# Side chains at a strand edge: a minibinder against a CAP domain

A histidine on one of the target's helices lay at the centre of this site, beside an exposed strand and a group of aromatic side chains. The target was a CAP domain-containing protein from Alphaproteobacteria, and its partner was a 71-residue minibinder.

Target sequence: MTRFDEVGMRIGKFLRPYAVIWPALTAALVMPSAASAMLPREIQARLLAAHNVARTEVGVPAMHWDDRLATDAEQWARHLARINALVHWGAQGEPDNQEGENLWMGSRGYFPVEQMVGTWAAEKAAFRRARSWEDNFQSVGHYTQMVWRSSTRVGCAIASNAQNDFLVCRYSPQGNFFGQKPY

Starting binder: MPFVEIETRYNMNTEGMSPEEKERLLRELMERALRDAEERLESGDLRIIEKEVLFRVDGEVVVFKFEKEED

Folding the sequences together gives this model.
């Protein structure tokens, strides 16, 4: 595990940054359950539609639902619900799956799926004001993944614990490439 | 008030960069992410205690993490 040398790195007022780097080598594979519990088709359709409304607004072709991405998302959403935190796939040494990933966590039972996806889509306003999406990538990056032209498939899942709901959406091909535009 | 938190992933192709250029780029990205996180803290938008920013860089996973300074 490699950390950045703090020499030469700007120290913030309130926060200390550091980096964890994982090699690209494949770790031991986790065998997913063959009979995973997927979201009801109505909820899948609503999640897909929320993405495709945003894509239609900017003239980007519709995404298609992908059950394999949804299965991957369900596996991760259950993990997030267990640990009660938002952590990306890969951040704890998971092997690179080359999937894009949007995460949402919020108070249990307060938000329909349209509002969950809506928090990502709302970044469109910041995206329209930016000279480049990369200049303000943390404020626009959920939206840019949703509308990334070359991302053609999406699959999502929701898991819950006593306190929170967790939404995971996976995208293929992955988007949010620095040096490229979403559309 | 209900709590909401969101995250996303980023990708970077550094093919053709020297190791020195790649390190410089990653340092710049870390500094930009830190600046953005502190601006959000100052505006009251988010709590950044366990916030992560994840990049996939030529097949490597690089995670920027932020911790509160001790008093």
């Amino acid at each position: 595990m490699t950390r950045f040398d703090e020499v030469g790195m700007r120290i913030g007022k309130f926060l200390r940054p550091y980096a964890v780097i994982w090699p690209a080598l494949t770790a031991a594979l986790v065998m997913p359950s063959a009979a995973s519990a997927m979201l009801p088709r109505e909820i899948q359709a609503r999640l897909l539609a929320a993405h495709n409304v945003a894509r239609t607004e900017v003239g980007v072709p519709a995404m298609h639902w992908d059950d394999r991405l949804a299965t991957d998302a369900e596996q991760w959403a259950r993990h997030l619900a267990r640990i009660n935190a938002l952590v990306h796939w890969g951040a704890q040494g998971e092997p690179d799956n080359q999937e894009g990933e949007n995460l949402w966590m919020g108070s249990r039972g307060y938000f329909p799926v349209e509002q969950m996806v809506g928090t990502w889509a709302a970044e469109k306003a910041a995206f329209r004001r930016a000279r480049s999406w990369e200049d303000n990538f943390q404020s626009v990056g959920h939206y840019t993944q949703m509308v990334w032209r070359s991302s053609t498939r999406v699959g999502c899942a929701i898991a819950s614990n006593a306190q929170n709901d967790f939404l995971v959406c996976r995208y293929s091909p992955q988007g949010n490439f620095f040096g490229q535009k979403p559309y | 008030m209900p709590f909401v938190e969101i995250e996303t992933r980023y990708n970077m192709n550094t093919e053709g960069m020297s190791p020195e250029e790649k390190e410089r780029l990653l340092r710049e990205l870390m500094e930009r992410a830190l600046r953005d996180a502190e601006e959000r803290l100052e505006s009251g938008d988010l709590r950044i205690i366990e916030k992560e920013v994840l990049f996939r860089v030529d097949g490597e996973v690089v995670v920027f993490k932020f911790e509160k300074e001790e008093d």

Nothing was measured in a laboratory: all structures and outcomes were computed.

At the start, the binder's first strand paired with target L103 and M105 and passed that histidine, H142. Its second strand ran along target N176 to F178, and its fifth paired with the target's N-terminal segment. Each variant carried substitutions in the binder and was compared with the incumbent, the best design up to that point.

## 1. E7H

Binder E7, in the first strand, lay against target L86, H88 and L103, with backbone hydrogen bonds to L103 and H142. Histidine gave a better predicted binder, which became the incumbent. H7 kept the same contacts, and binder A33 newly touched target F137. A largely neutral ring may have suited the leucine-flanked surface better than a carboxylate.

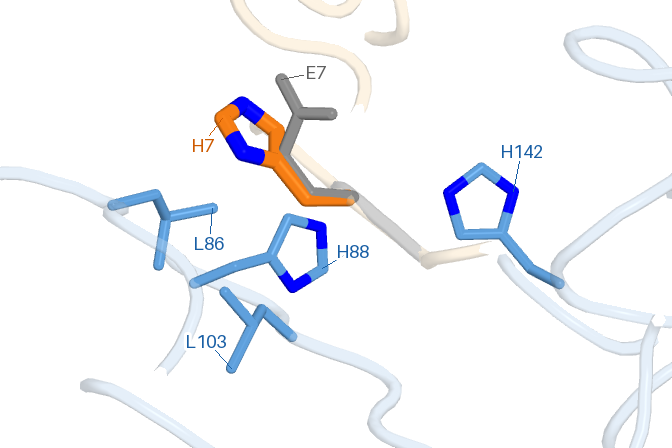
E7H beside target L86, H88, L103 and H142, with the old side chain gray, the new one orange and target residues blue. In every panel, a dashed line is a polar contact in that particular model; some don't hold up in repeat predictions, and the text doesn't count them.

## 2. H7Y/V61P

Binder H7 rested on target L86, H88 and L103, while V61, in the fifth strand, paired with the backbone of target W22. The variant was a comparable predicted binder and was not kept. Tyrosine reproduced the histidine's contacts, suggesting room for another ring. Proline, which has no amide hydrogen, lost the pairing and only grazed target G90.

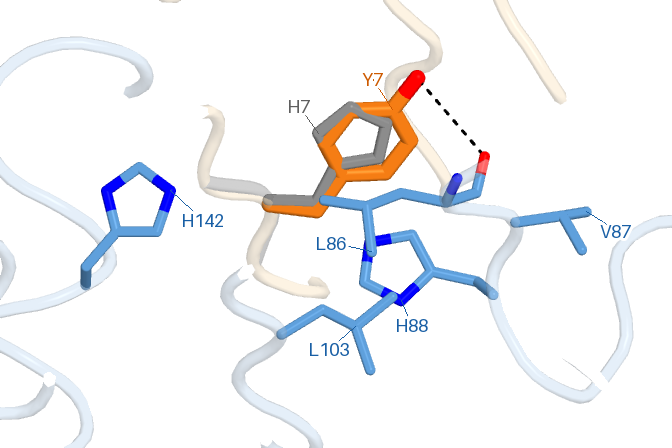
H7Y with target L86, V87, H88, L103 and H142.

## 3. V53G

Binder V53, in the fourth strand, leaned on target Q138. With glycine there, the design was a poorer predicted binder. G53 made no lasting contact with the target. Removing the branched side chain probably cost both packing and strand stability.

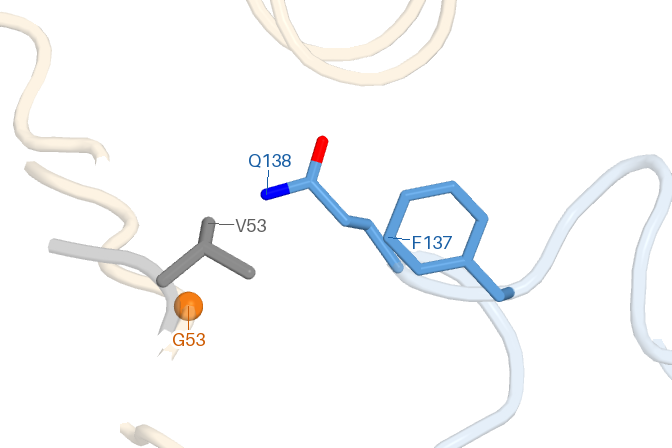
V53G near target F137 and Q138.

## 4. F64E/K68R

Binder F64 sat against target A19 from the fifth strand, and K68, in the following loop, brushed target F14 and L15. The result was a far poorer predicted binder, with no reliable model of the complex. Putting a charge in place of a hydrophobic ring was a plausible cause, although the substitutions were not tested separately.

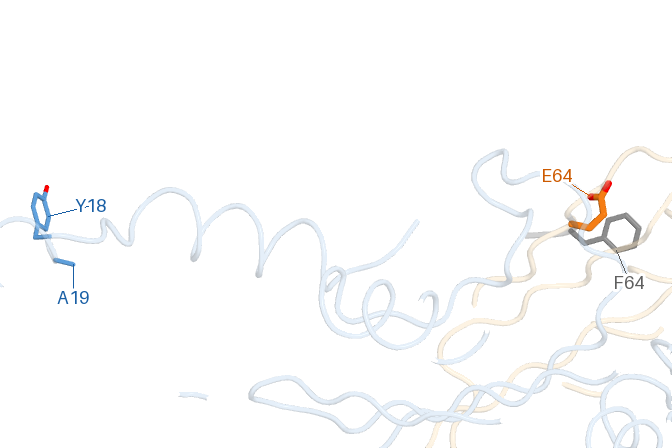
F64E near target Y18 and A19.

## 5. E50Q

Binder E50, in a loop, formed a hydrogen bond with target H142. Its amide counterpart made a far better predicted binder and was carried forward. Q50 bonded instead to the backbone of target Q138. Binder Y10 also engaged Q138, and H7 reached the backbone of target L86, while binder F3 lost its hold on target M105 and S107. Unlike glutamate, glutamine is neutral and can donate hydrogen bonds, which may have let this region settle more favorably.

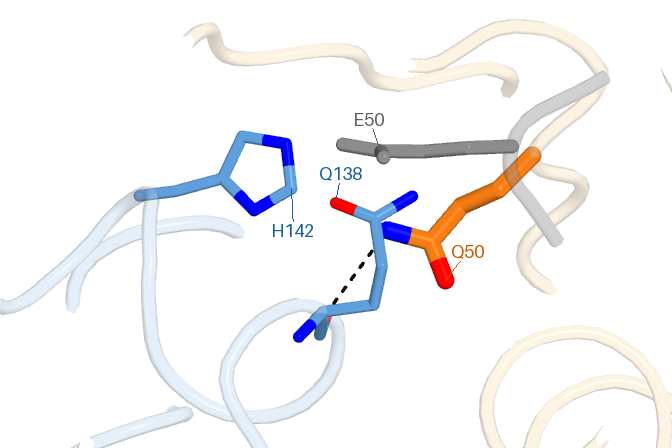
E50Q with target Q138 and H142.

## 6. V53N

Binder V53 still packed against target Q138. Asparagine yielded a poorer predicted binder. N53 retained the contact and added a hydrogen bond to Q138, but binder Y10 lost its own interactions with that residue. Glycine and asparagine both favor strands less than valine does, so local structure may have mattered more than an extra polar contact.

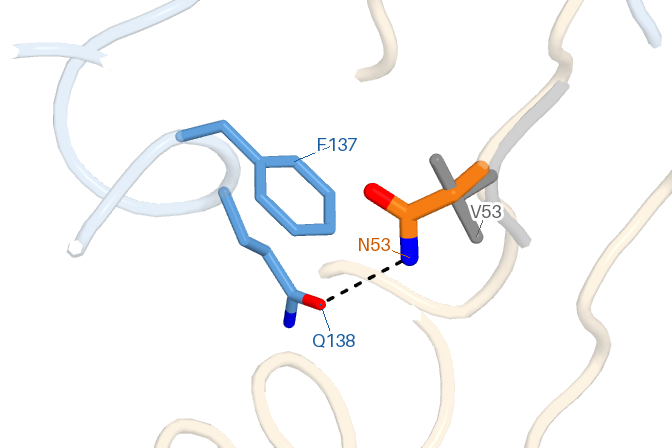
V53N near target F137 and Q138, with the old binder laid onto the new pose.

## 7. N11R/D36Q

Binder N11, in the second strand, touched target Q174 and F177, bonded to the G175 backbone and paired with N176 and F178. D36, on the binder's helix, contacted target N136 and Q138. Together the substitutions produced a better predicted binder, the new incumbent.

The pose shifted. R11 preserved the strand pairing and added a salt bridge to target D96 and a hydrogen bond to Q174. Q36 bonded to the backbone of target D135, F137 and Q138. Both plausibly suited their acidic neighborhoods, one by adding positive charge and the other by removing negative charge, but neither could be credited alone.

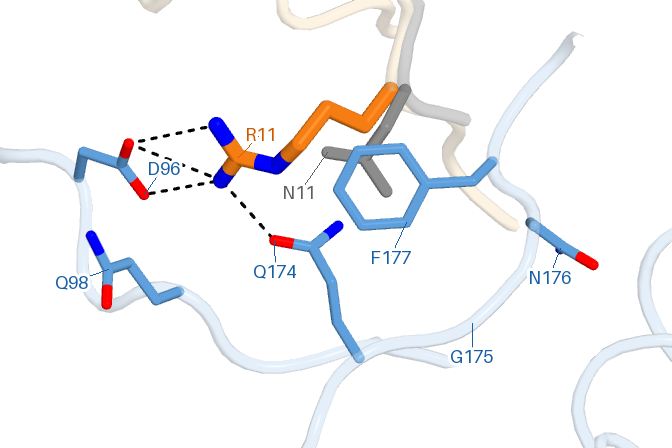
N11R with target D96, Q98 and Q174 to F177.

## 8. G44S

Binder G44 lay in a loop with no persistent target contact. The serine variant was neither a better nor a poorer predicted binder and was set aside. Although the pose moved, S44 also stayed clear of the target, consistent with a peripheral position.

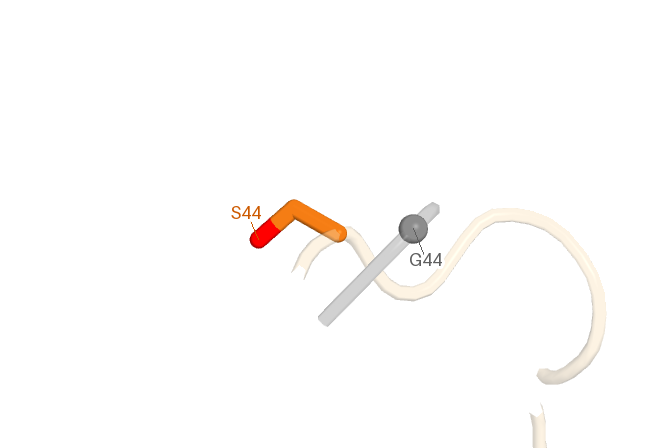
G44S with the old binder laid onto the new pose and no target residue close enough to draw.

## 9. S43E/K65E

Binder S43 occupied the same loop, away from the target, and K65, in the fifth strand, only skimmed target V87. This pair gave a better predicted binder and replaced the incumbent. E43 remained out of contact, whereas E65 paired with the backbone of target G8 and formed a salt bridge with R10. Charge complementarity with the N-terminal segment was the likelier explanation, though a contribution from E43 could not be excluded.

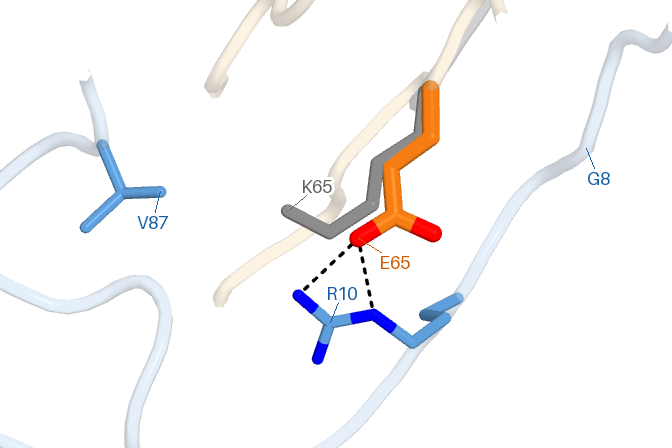
K65E with target G8, R10 and V87.

## 10. R9N

Binder R9, between the first two strands, packed on target H88, formed a salt bridge with E101 and hydrogen-bonded to W89, N97, E99 and N176. It also lay near the like charge of target R170. Asparagine left an equivalent predicted binder, so the incumbent stood. N9 still touched H88 and bonded to E99, E101 and N176. Relief from R170 may have offset the lost salt bridge.

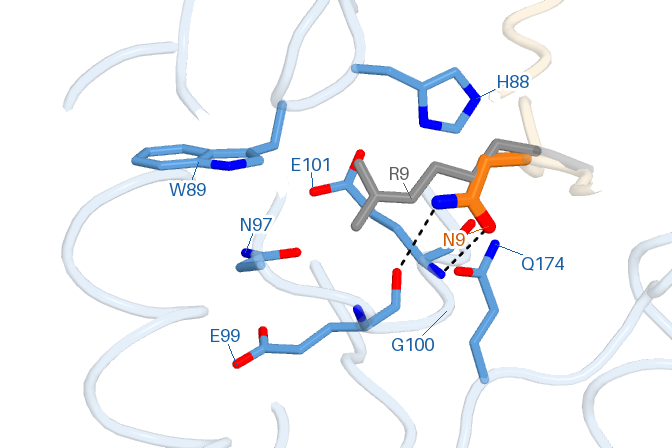
R9N among target H88, W89, N97, E99, G100, E101 and Q174.

## 11. L41N/K68E

Binder L41, on the helix, had no consistent target partner, and K68 rested on target F4. As a predicted binder, the variant was about level with the incumbent, which stayed. N41 made no steady contact and E68 only grazed target R3, suggesting that neither original side chain contributed much.

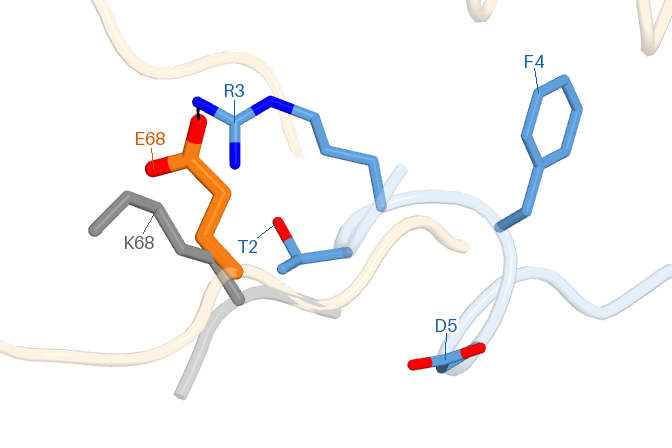
K68E near target T2, R3, F4 and D5.

## 12. E5V/T8H

Both positions lay in the binder's first strand. E5 packed on target L86 and paired with M105. T8 nestled against target G141 and H142, hydrogen-bonding to H88, E101, N102, H142 and N176. The variant proved a far poorer predicted binder, and no dependable pose emerged. A bulky imidazole probably could not fit the threonine's close polar network, but the valine's share remained unknown.

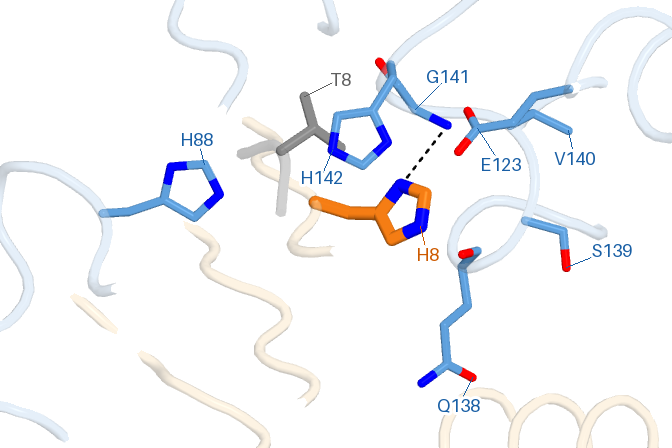
T8H with target H88, E123 and Q138 to H142.

## 13. F64M

Binder F64 now lay against target M9. Methionine made a similar predicted binder and was not adopted. M64 had no sustained target contact, so the ring's packing appeared dispensable. Set beside variant 4, this suggested that hydrophobic character mattered here, perhaps for the binder's own fold.

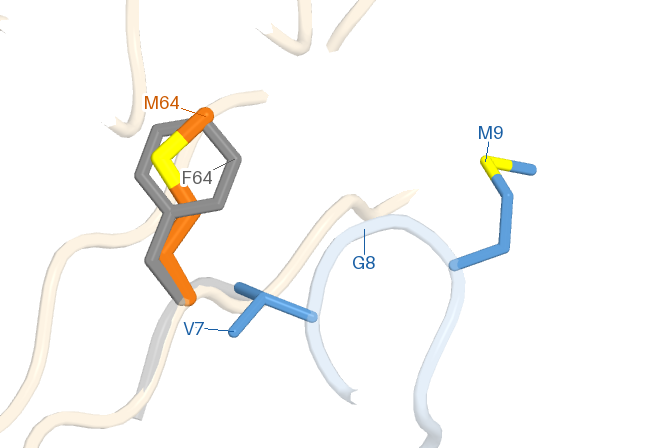
F64M near target V7, G8 and M9.

## 14. R32W/E38F

On the binder's helix, R32 bonded to the backbone of target E134 and lay along D135 and F137, while E38 touched target F4. Introducing both aromatic residues gave a far poorer predicted binder. The complex could not be modelled with confidence, leaving the cause uncertain. Arginine's flexibility and positive charge may have suited that acidic patch better than tryptophan's rigid bulk.

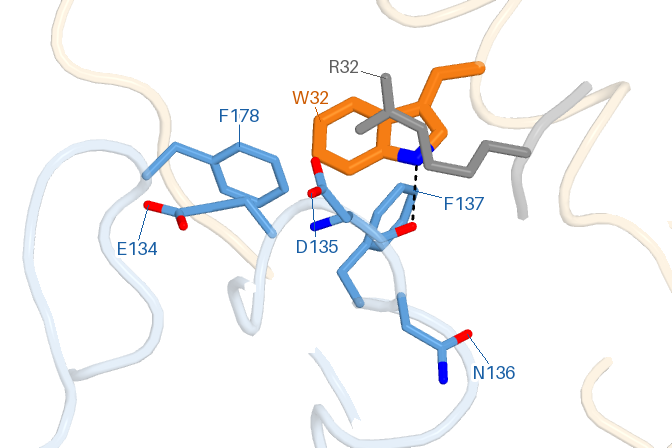
R32W with target E134 to F137 and F178.

## 15. R9K

Binder R9 held its salt bridge with target E101 and its surrounding hydrogen bonds. Lysine gave much the same predicted binder, and arginine stayed. K9 packed on target H88 and E101 and bonded to W89 and N176, without the salt bridge. Since asparagine had also been tolerated, the shared packing and backbone bond to N176 probably mattered more than charge.

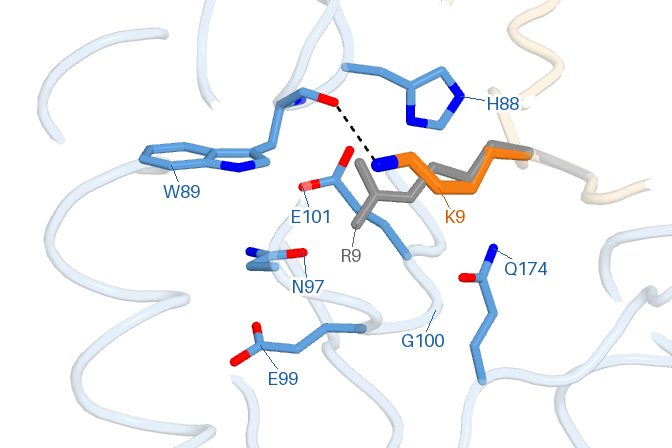
R9K among target H88, W89, N97, E99, G100, E101 and Q174.

## 16. V61T

Binder V61 now paired with the backbone of target G12. The threonine variant was an equally good predicted binder, or nearly so, and was not retained. T61 kept the pairing, as might be expected of another β-branched residue at a contact made through the main chain.

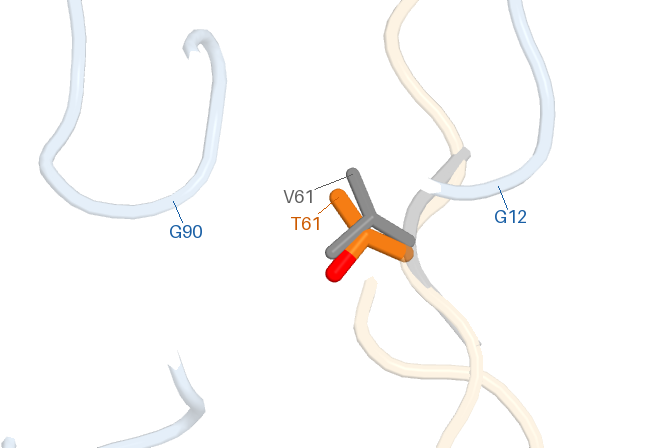
V61T near target G12 and G90.

## What the target wanted

The best design was variant 9, carrying E7H/N11R/D36Q/S43E/E50Q/K65E. It was a far better predicted binder than the start, with a confidently modelled interface.

Final binder: MPFVEIHTRYRMNTEGMSPEEKERLLRELMERALRQAEERLEEGDLRIIQKEVLFRVDGEVVVFEFEKEED

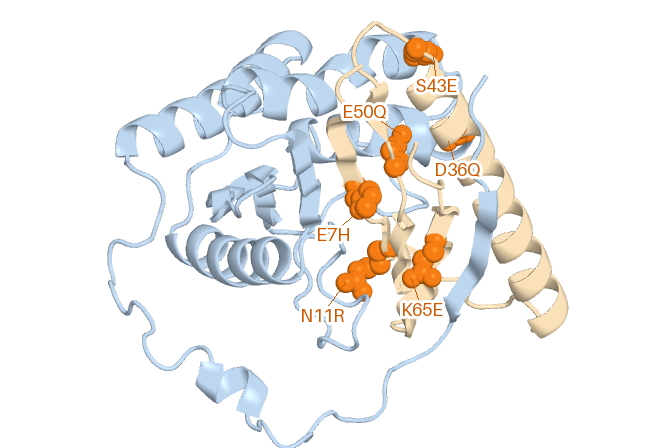
The final complex, with the target pale blue, the binder pale orange and side chains that differ from the start as orange spheres.

The predictions favored an interface built on strand pairing. In the binder's first strand, they supported a ring at position 7 against target L86, H88 and L103, and keeping the small, polar T8 beside target H142. Binder V4, I6 and Y10 were never varied, but supplied hydrophobic packing against target W104, F111, W120, W133, F137 and F178.

Around target Q138, the models preferred glutamine to glutamate at binder position 50, the largest gain from a single substitution, and strand-forming valine at 53. With less certainty, because they arrived in pairs, they favored glutamine at 36, arginine at 11 facing target D96, and glutamate at 65 facing target R10. Binder positions 9, 41, 44, 61 and 68 showed some tolerance, and 64 accepted another hydrophobic side chain.

The predictions argued against glycine or asparagine at 53, and strongly against F64E/K68R, E5V/T8H and R32W/E38F. Those combinations suggested avoiding charge at 64, bulk at 8 and large aromatics in place of the helix's charged contact residues.